The starting design is a 122-residue nanobody set against a YdhG-like domain-containing protein from an unclassified Methanomassiliicoccales.

Target: MDGKKVRMAKGPESVEEYLAALPVTVQEIVGELRAVIRSAAPDSKEIFRYRIPIFVHHGHLVGYAAYQDHYSLHLMSPELMRRFEDDLSAYGRTTATIHFSYDDPLPKDLIYRLVKARMAENEARE

Starting nanobody: QVQLVESGGGSAQPGGSLRLSCAVSGSGFHIYAAGWFRQAPGKQRELVARIEVLEGTANYADSVKGRFTISRDNGWNTVYLQSNSLKPEDSAVYYCNVQVEEEGTYDFYAYWGQGTQVTVSS

The two are predicted to dock like this:
């Protein structure tokens, strides 16, 4: 163990496997988030990295993950979290991640705007 | 290949503090989580604190909540454990743990440091 490389226990290795392992009700809710991201970034590619789904558009764009008591949109931009501070005031969050309750409606218009802003950030760096 | 170097261990009196550091170096990987575990003689290694790169929320063992804080620099080159209000029961070897995705293969691995001793006098 000490000073050692240890292969992690087997888990999902693709977006499809990740989603299929979730409870069916969680799959539906996360599916709505996934659909909003795709509507905002129709040319993006979805890959599996860091053990979660990640969308790519001129670099890593956003990611999402489901947990026992919430699900997350990983915005990956502390700057955008600050810019949208007023819009995000009702949500739990970390420096670059927004938490959603399974019991609340998904704020589709807000998520759409966040993803569009992330696209603009990625495009400006290229 | 990942290399981990822990430092900051040593002796403390009850109520004292120690700051543990874990320097992370190497290439060919992406870190997705880091943490600290500890093991006292005759006991199983237990999680102390863990943080995921993207989630950013730290998780703590109940026994250290409110006393210990995990943190890192912006580049994840160093992971820290600020250990305050130390108790004799905190005495253990502390291990840095970094969880990575290997570039090219997408395989997941954990790397462990060699450990640093923390001893709190009774």
């Amino acid at each position: 163990m000490d000073g050692k490389k240890v292969r992690m226990a087997k888990g999902p290795e693709s977006v499809e496997e990740y989603l299929a392992a979730l409870p069916v009700t969680v799959q539906e809710i996360v599916g709505e988030l996934r659909a909003v991201i795709r509507s905002a970034a129709p040319d993006s590619k979805e890959i599996f990295r860091y053990r979660i789904p990640i969308f790519v558009h001129h670099g890593h764009l956003v990611g999402y993950a489901a947990y026992q008591d919430h699900y997350s949109l990983h915005l990956m931009s502390p700057e955008l979290m600050r810019r949208f501070e007023d819009d995000l005031s009702a949500y739990g969050r970390t420096t670059a991640t927004i938490h959603f309750s399974y019991d609340d409606p998904l704020p589709k218009d807000l998520i759409y705007r966040l993803v569009k802003a992330r696209m603009a950030e990625n495009e400006a760096r290229e | 290949q990942v290399q981990l170097v822990e430092s900051g261990g040593g002796s403390a009196q009850p109520g004292g503090s120690l700051r543990l550091s874990c320097a992370v170096s190497g290439s060919g990987f992406h870190i997705y989580a880091a943490g600290w575990f500890r093991q006292a003689p005759g006991k199983q290694r237990e999680l102390v604190a863990r943080i995921e790169v993207l989630e950013g929320t730290a998780n703590y063992a109940d026994s250290v909540k409110g006393r210990f804080t995990i943190s890192r620099d912006n580049g994840w080159n160093t992971v820290y454990l600020q250990s305050n209000s130390l108790k004799p029961e905190d005495s253990a070897v502390y291990y840095c743990n970094v969880q990575v995705e290997e570039e090219g293969t997408y395989d997941f691995y954990a790397y462990w440091g060699q450990g640093t001793q923390v001893t709190v006098s009774s």

Numbering runs sequentially along each chain, not by an antibody scheme. Nothing here was measured: the structures and the effects on binding are all predictions.

The nanobody's CDR3 and the framework after it run along the target's lysine- and arginine-rich N-terminal segment, pairing backbone to backbone. CDR1 and E101 of CDR3 meet the target's R49, Y50 and R51. In CDR2, L54 rests against target Y50, I52, H74 and M76, while E55 reaches a polar patch beside them. Each mutant is compared with the best design so far, the reference.

## Mutant 1: H30V and F108L

With H30V and F108L together, predicted binding is neither stronger nor weaker. V30 still touches target Y50 but gives up the hydrogen bond to R49. L108 keeps the phenylalanine's contacts with target M8 and R51. The separate effects are unknown, and neither change is kept.

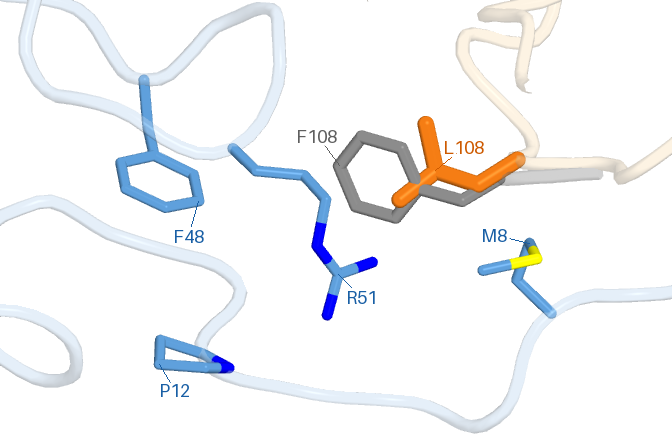
F108L beside target M8 and R51, with the old side chain gray, the new one orange and target residues blue. Each close-up shows one of several predicted models, with close polar atoms joined by dashes; the text goes by what most predictions agree on, which may be fewer bonds.

## Mutant 2: E102Y

E102Y is expected to bind more weakly than the reference. The glutamate forms a salt bridge with target K5, whereas tyrosine finds no lasting partner. A new contact between binder H30 and target H60 apparently cannot make up for it, and E102 stays.

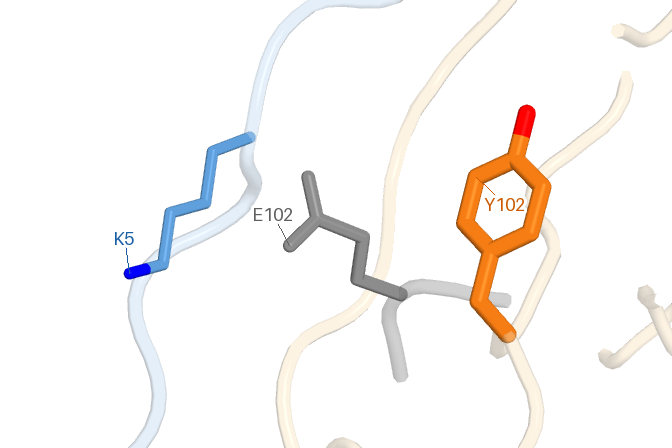
E102Y beside target K5.

## Mutant 3: T57S

T57S looks, in the model, like neither a better nor a worse binder. Threonine only grazes target T94 and H99, and serine grazes T94 alone, so the methyl group probably contributes little. The reference stands.

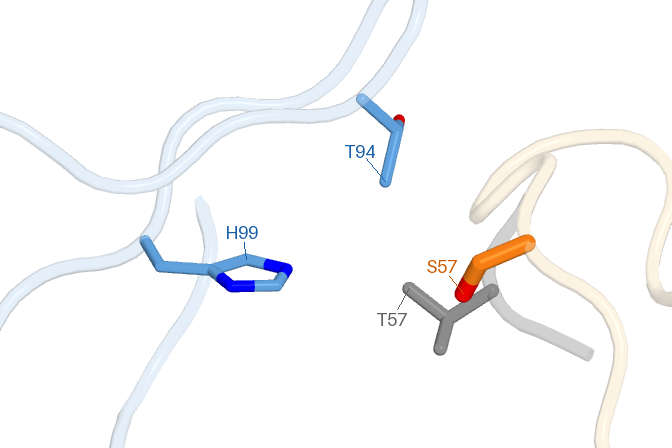
T57S near target T94 and H99.

## Mutant 4: E101K

E101K is predicted to be much the weaker binder and is dropped. E101 makes a salt bridge with target R49 and a hydrogen bond to the Y50 backbone. The mutant has no reliable placement, but lysine cannot accept a hydrogen bond and would bring positive charge to an already basic patch.

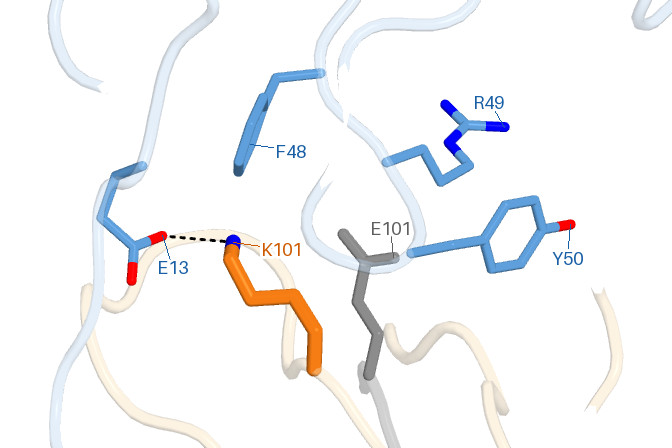
E101K with target F48, R49 and Y50.

## Mutant 5: G56T

G56T is expected to weaken binding sharply. The glycine barely meets target T94, and the mutant cannot be placed with confidence, so contacts offer no explanation. A β-branched residue may suit this turn of CDR2 poorly. Glycine stays.

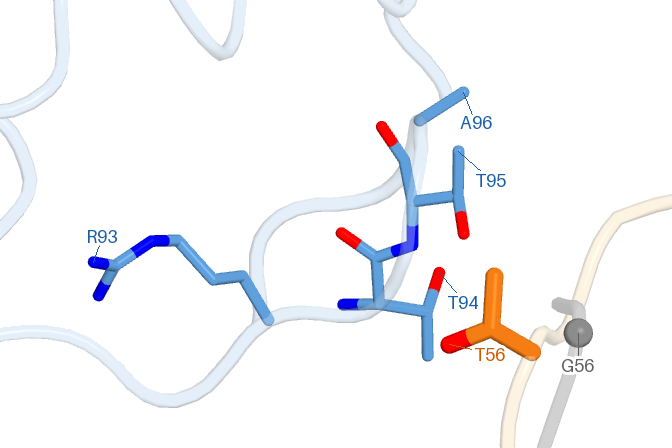
G56T, laid onto the earlier pose, beside target T94, T95 and A96.

## Mutant 6: Y32H and E101Y

The Y32H and E101Y mutant looks like a far worse binder in the prediction, and is discarded. It alters the ring lying against target Y50 and R51 and removes the carboxylate that engages R49 and the Y50 backbone. No dependable pose emerges, and the blame cannot be divided.

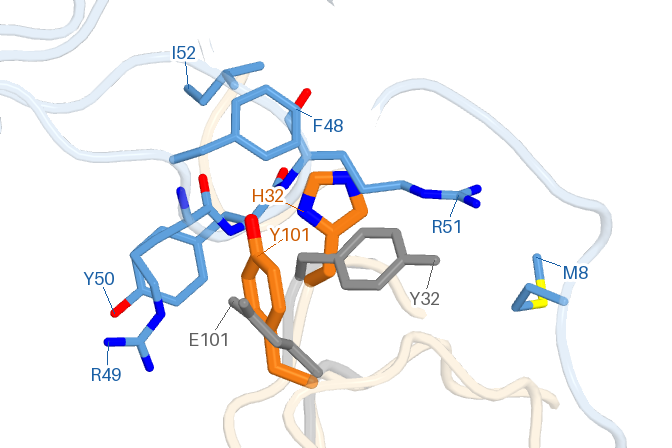
Y32H and E101Y, laid onto the earlier pose, with target R49, Y50 and R51.

## Mutant 7: E55N

E55N gives a much weaker predicted binder, with no trustworthy pose. The glutamate lies against target Y67 and hydrogen-bonds to H70, S72 and H99. Asparagine is shorter and neutral, and the lost charge may be what matters. The change is rejected.

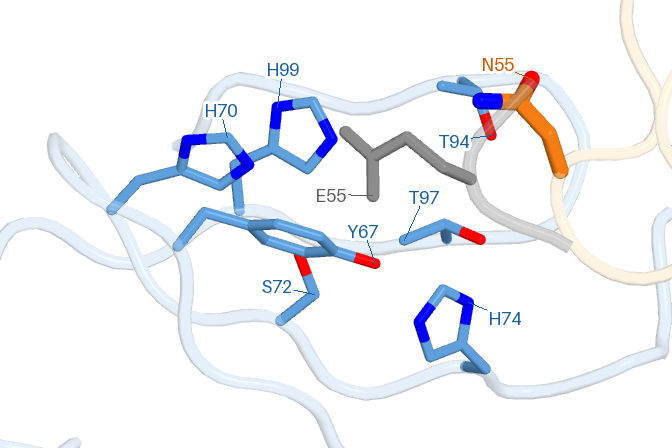
E55N among target Y67, H70, S72 and H99.

## Mutant 8: H30Y

H30Y is expected to bind more strongly than the reference. Tyrosine preserves the hydrogen bond to target R49 and the contact with Y50, and also packs against R49 itself. A larger ring lying along an arginine is a plausible source of the gain.

This becomes the reference, and it sits somewhat differently. Binder D107 now pairs with target K5 instead of R7, Y111 lies on target D2 and G3, and E55 faces target T94 to T97.

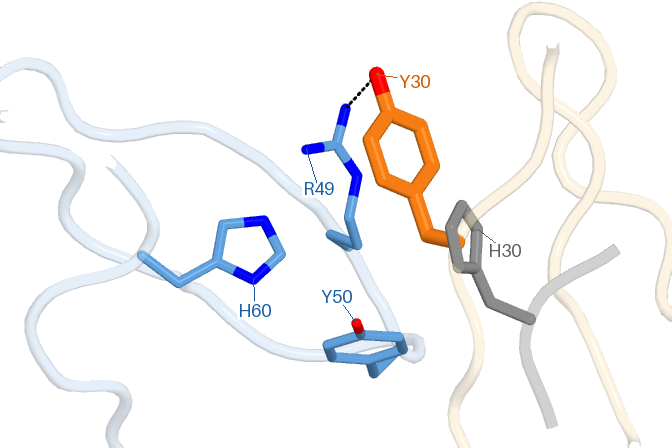
H30Y with target R49, Y50 and H60.

## Mutant 9: Y111L

Y111L looks like a worse binder in the model and is not kept. Tyrosine covers target D2 and G3, while leucine reaches only G3. Elsewhere, binder E102 and D107 gain salt bridges to target K5 and R7, but L54 loses target M76 and Y109 loses target K4. The ring may help hold this segment in register.

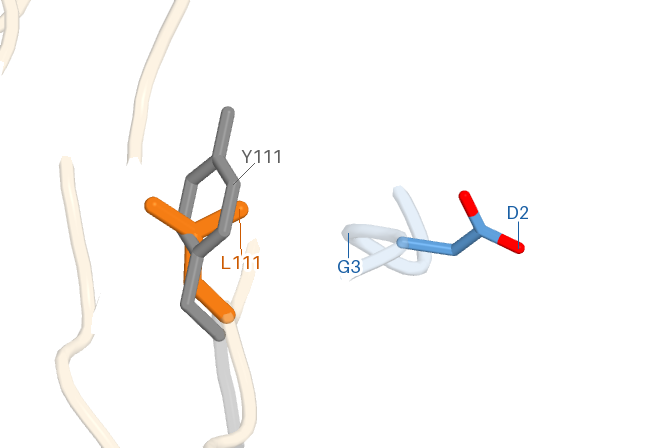
Y111L beside target D2 and G3.

## Mutant 10: D107E

D107E is predicted to be the weaker binder. Both acids lie against target K5 and form a salt bridge with it, so the contacts do not explain the loss. The longer side chain may cost more to order. Aspartate stays.

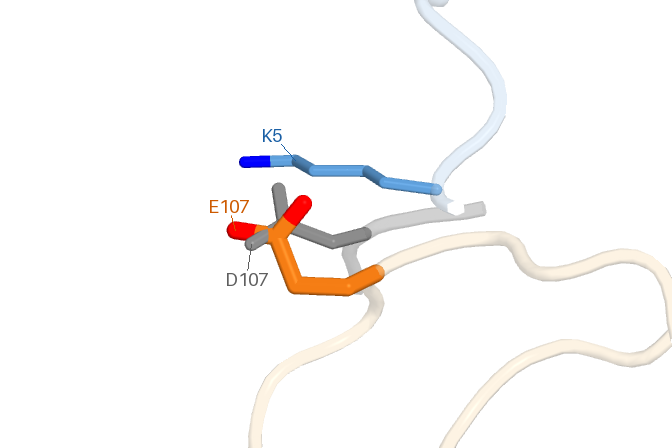
D107E beside target K5.

## Mutant 11: E55D and G56E

E55D with G56E is expected to strengthen binding. D55 keeps the backbone pairing with target T95 and A96 and the hydrogen bond to T97, though its side chain no longer bonds to T94. E56 packs against target P78, T95 and A96, where glycine offered almost nothing.

Neither change is tested alone, so the credit is shared. Still, position 55 tolerates a shorter residue here, with the charge retained, and position 56 need not be glycine. Both changes enter the reference.

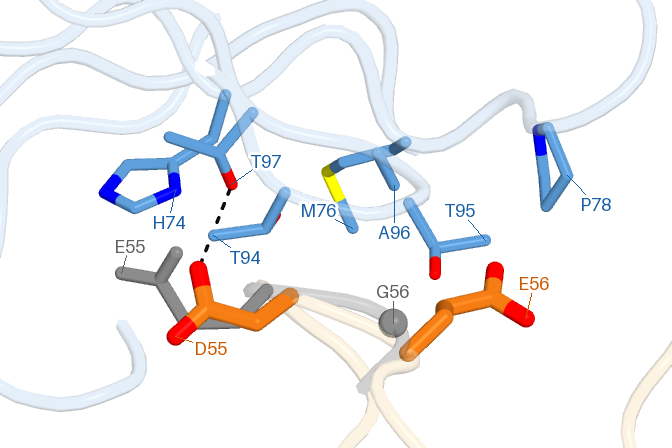
E55D and G56E with target P78 and T94 to T97.

## Mutant 12: D107Y

D107Y looks like a far worse binder by prediction. Tyrosine lies against target K5 and R7, and binder Y106 gains a hydrogen bond to the target's E13 backbone, but the K5 salt bridge is gone. Taken with D107E, this suggests that both charge and short length matter. D107 remains.

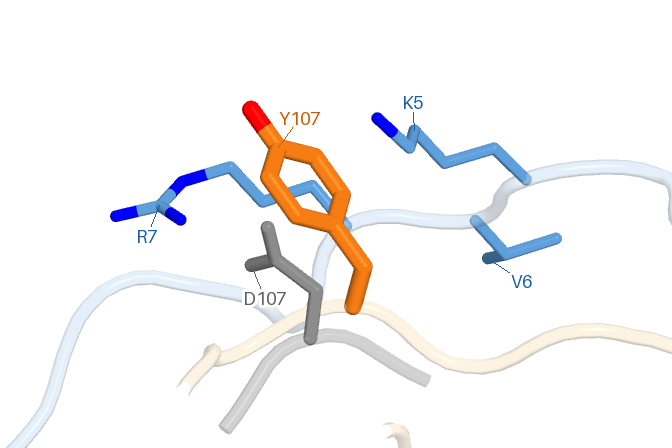
D107Y with target K5, V6 and R7.

## Mutant 13: Y30D

Y30D makes a much weaker predicted binder, with no convincing pose. An acid might seem a natural partner for target R49, but it gives up the ring's packing on R49 and Y50. Since valine was tolerated in mutant 1, some nonpolar surface may be the minimum here. Y30 is retained.

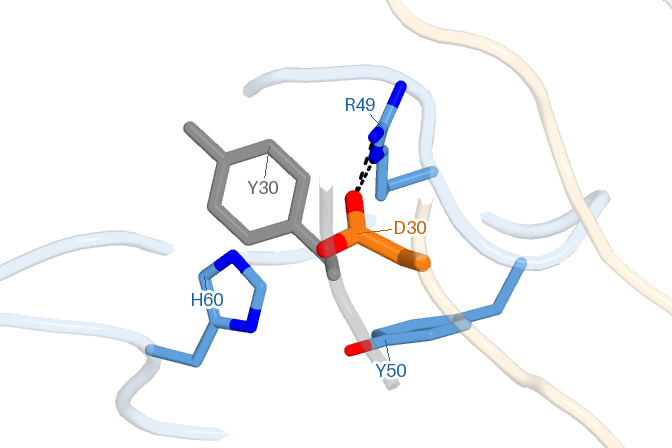
Y30D with target R49, Y50 and H60.

## Mutant 14: F108R

F108R is expected to bind more strongly, and becomes the reference. Phenylalanine packs on target M8, Y50 and R51. Arginine keeps M8 and the backbone pairing with target V6, packs against V6 as well, and hydrogen-bonds to the Y50 backbone.

Its long stem and polar tip apparently outweigh the like charge of target R51 nearby. Binder E103 also gains a salt bridge to target R49 and Y106 reaches target E13, while E101 stops packing on R49.

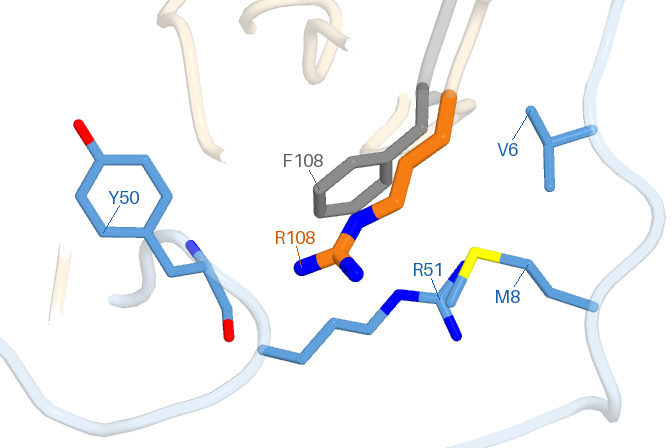
F108R among target V6, M8, Y50 and R51.

## Mutant 15: Y111N

Y111N looks, in the model, like a far worse binder and is dropped. Tyrosine now spans target M1, D2 and G3, and with asparagine the complex has no reliable arrangement. As with leucine, losing the broad ring seems the likely cause.

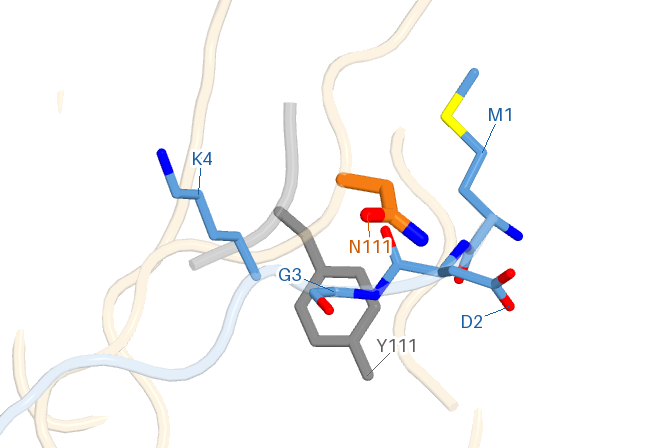
Y111N, laid onto the earlier pose, beside target M1 to K4.

## Mutant 16: R108N

R108N is predicted to be much the weaker binder, so arginine stays. Asparagine hydrogen-bonds to target R51 but misses the Y50 backbone, and its main chain pairs with target M8 instead of V6. Binder E101 regains its salt bridge to target R49, yet Y30 and I31 lose their contacts with target Y50, and D55 loses its backbone bond to target T95. A short polar residue here seems to unsettle all three CDRs.

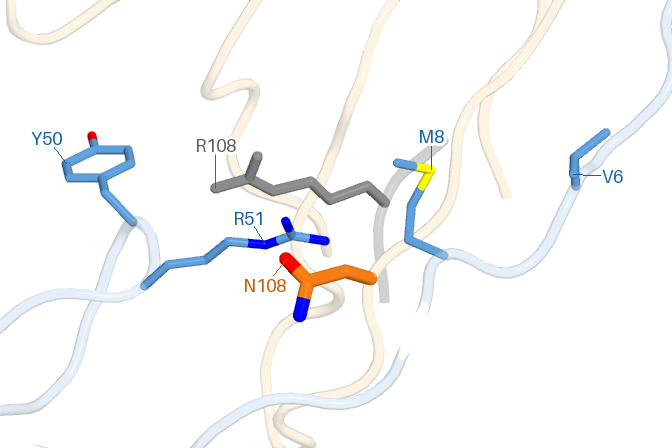
R108N among target V6, M8, Y50 and R51.

## Mutant 17: E101F

E101F is expected to weaken binding greatly, leaves no credible pose, and is rejected. In this reference E101 has no salt bridge to target R49, but it still hydrogen-bonds to the Y50 backbone. Phenylalanine cannot do that, which suggests the backbone bond matters in its own right.

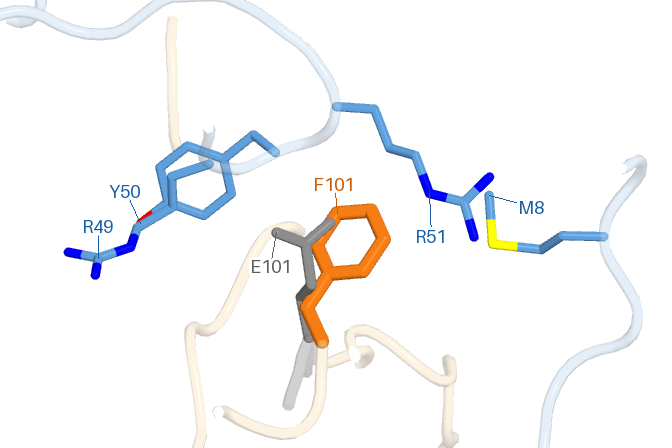
E101F, laid onto the earlier pose, with target R49, Y50 and R51.

## Mutant 18: Y111W

Y111W looks like neither a better nor a worse binder in the prediction. Tryptophan covers target M1, D2 and G3 just as tyrosine does, consistent with a need for a flat aromatic surface. The reference is unchanged.

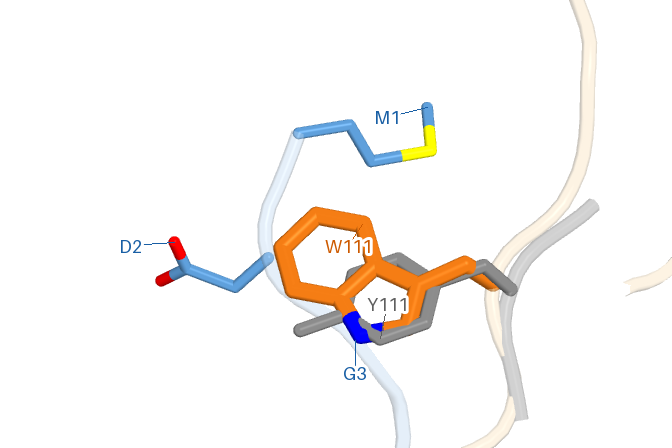
Y111W beside target M1, D2 and G3.

## What the target wants

The best design is mutant 14, carrying H30Y, E55D, G56E and F108R. It is predicted to bind far better than the start, though its modelled interface is only moderately confident.

Final nanobody: QVQLVESGGGSAQPGGSLRLSCAVSGSGFYIYAAGWFRQAPGKQRELVARIEVLDETANYADSVKGRFTISRDNGWNTVYLQSNSLKPEDSAVYYCNVQVEEEGTYDRYAYWGQGTQVTVSS

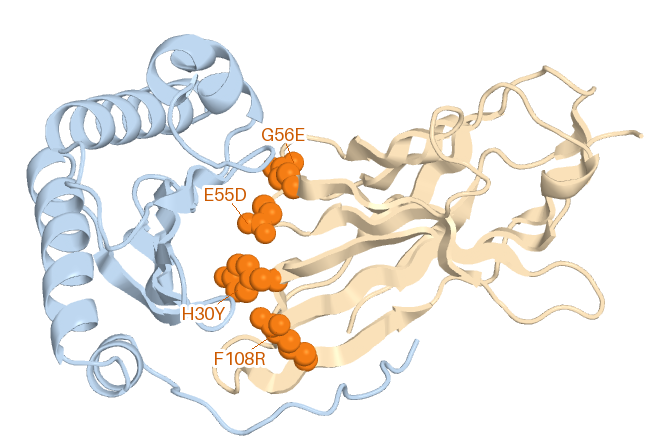
The final complex, with the target pale blue, the binder pale orange and the side chains that differ from the start as orange spheres.

Target Y50 is the hub, touched by all three CDRs. Around it, the predictions favor tyrosine at binder position 30, glutamate at 101, and arginine at 108, long enough to pack on target V6 and M8 while bonding to the Y50 backbone. Binder L54 supplies a hydrophobic contact throughout, though it is never varied.

Against the target's T94 to T97 stretch, the predictions favor the binder pair D55 and E56. Along the target's N-terminal segment, they favor CDR3 backbone pairing, a short acid at binder 107 for target K5, and tyrosine or tryptophan at 111.

They argue against replacing the binder's acids at 55, 101, 102 or 107 with neutral or basic residues, against threonine at 56, and against short polar side chains at 30, 108 or 111. Charge matching alone is a poor guide: beside the target's arginines, aspartate at binder 30 is disfavored while arginine at 108 is favored.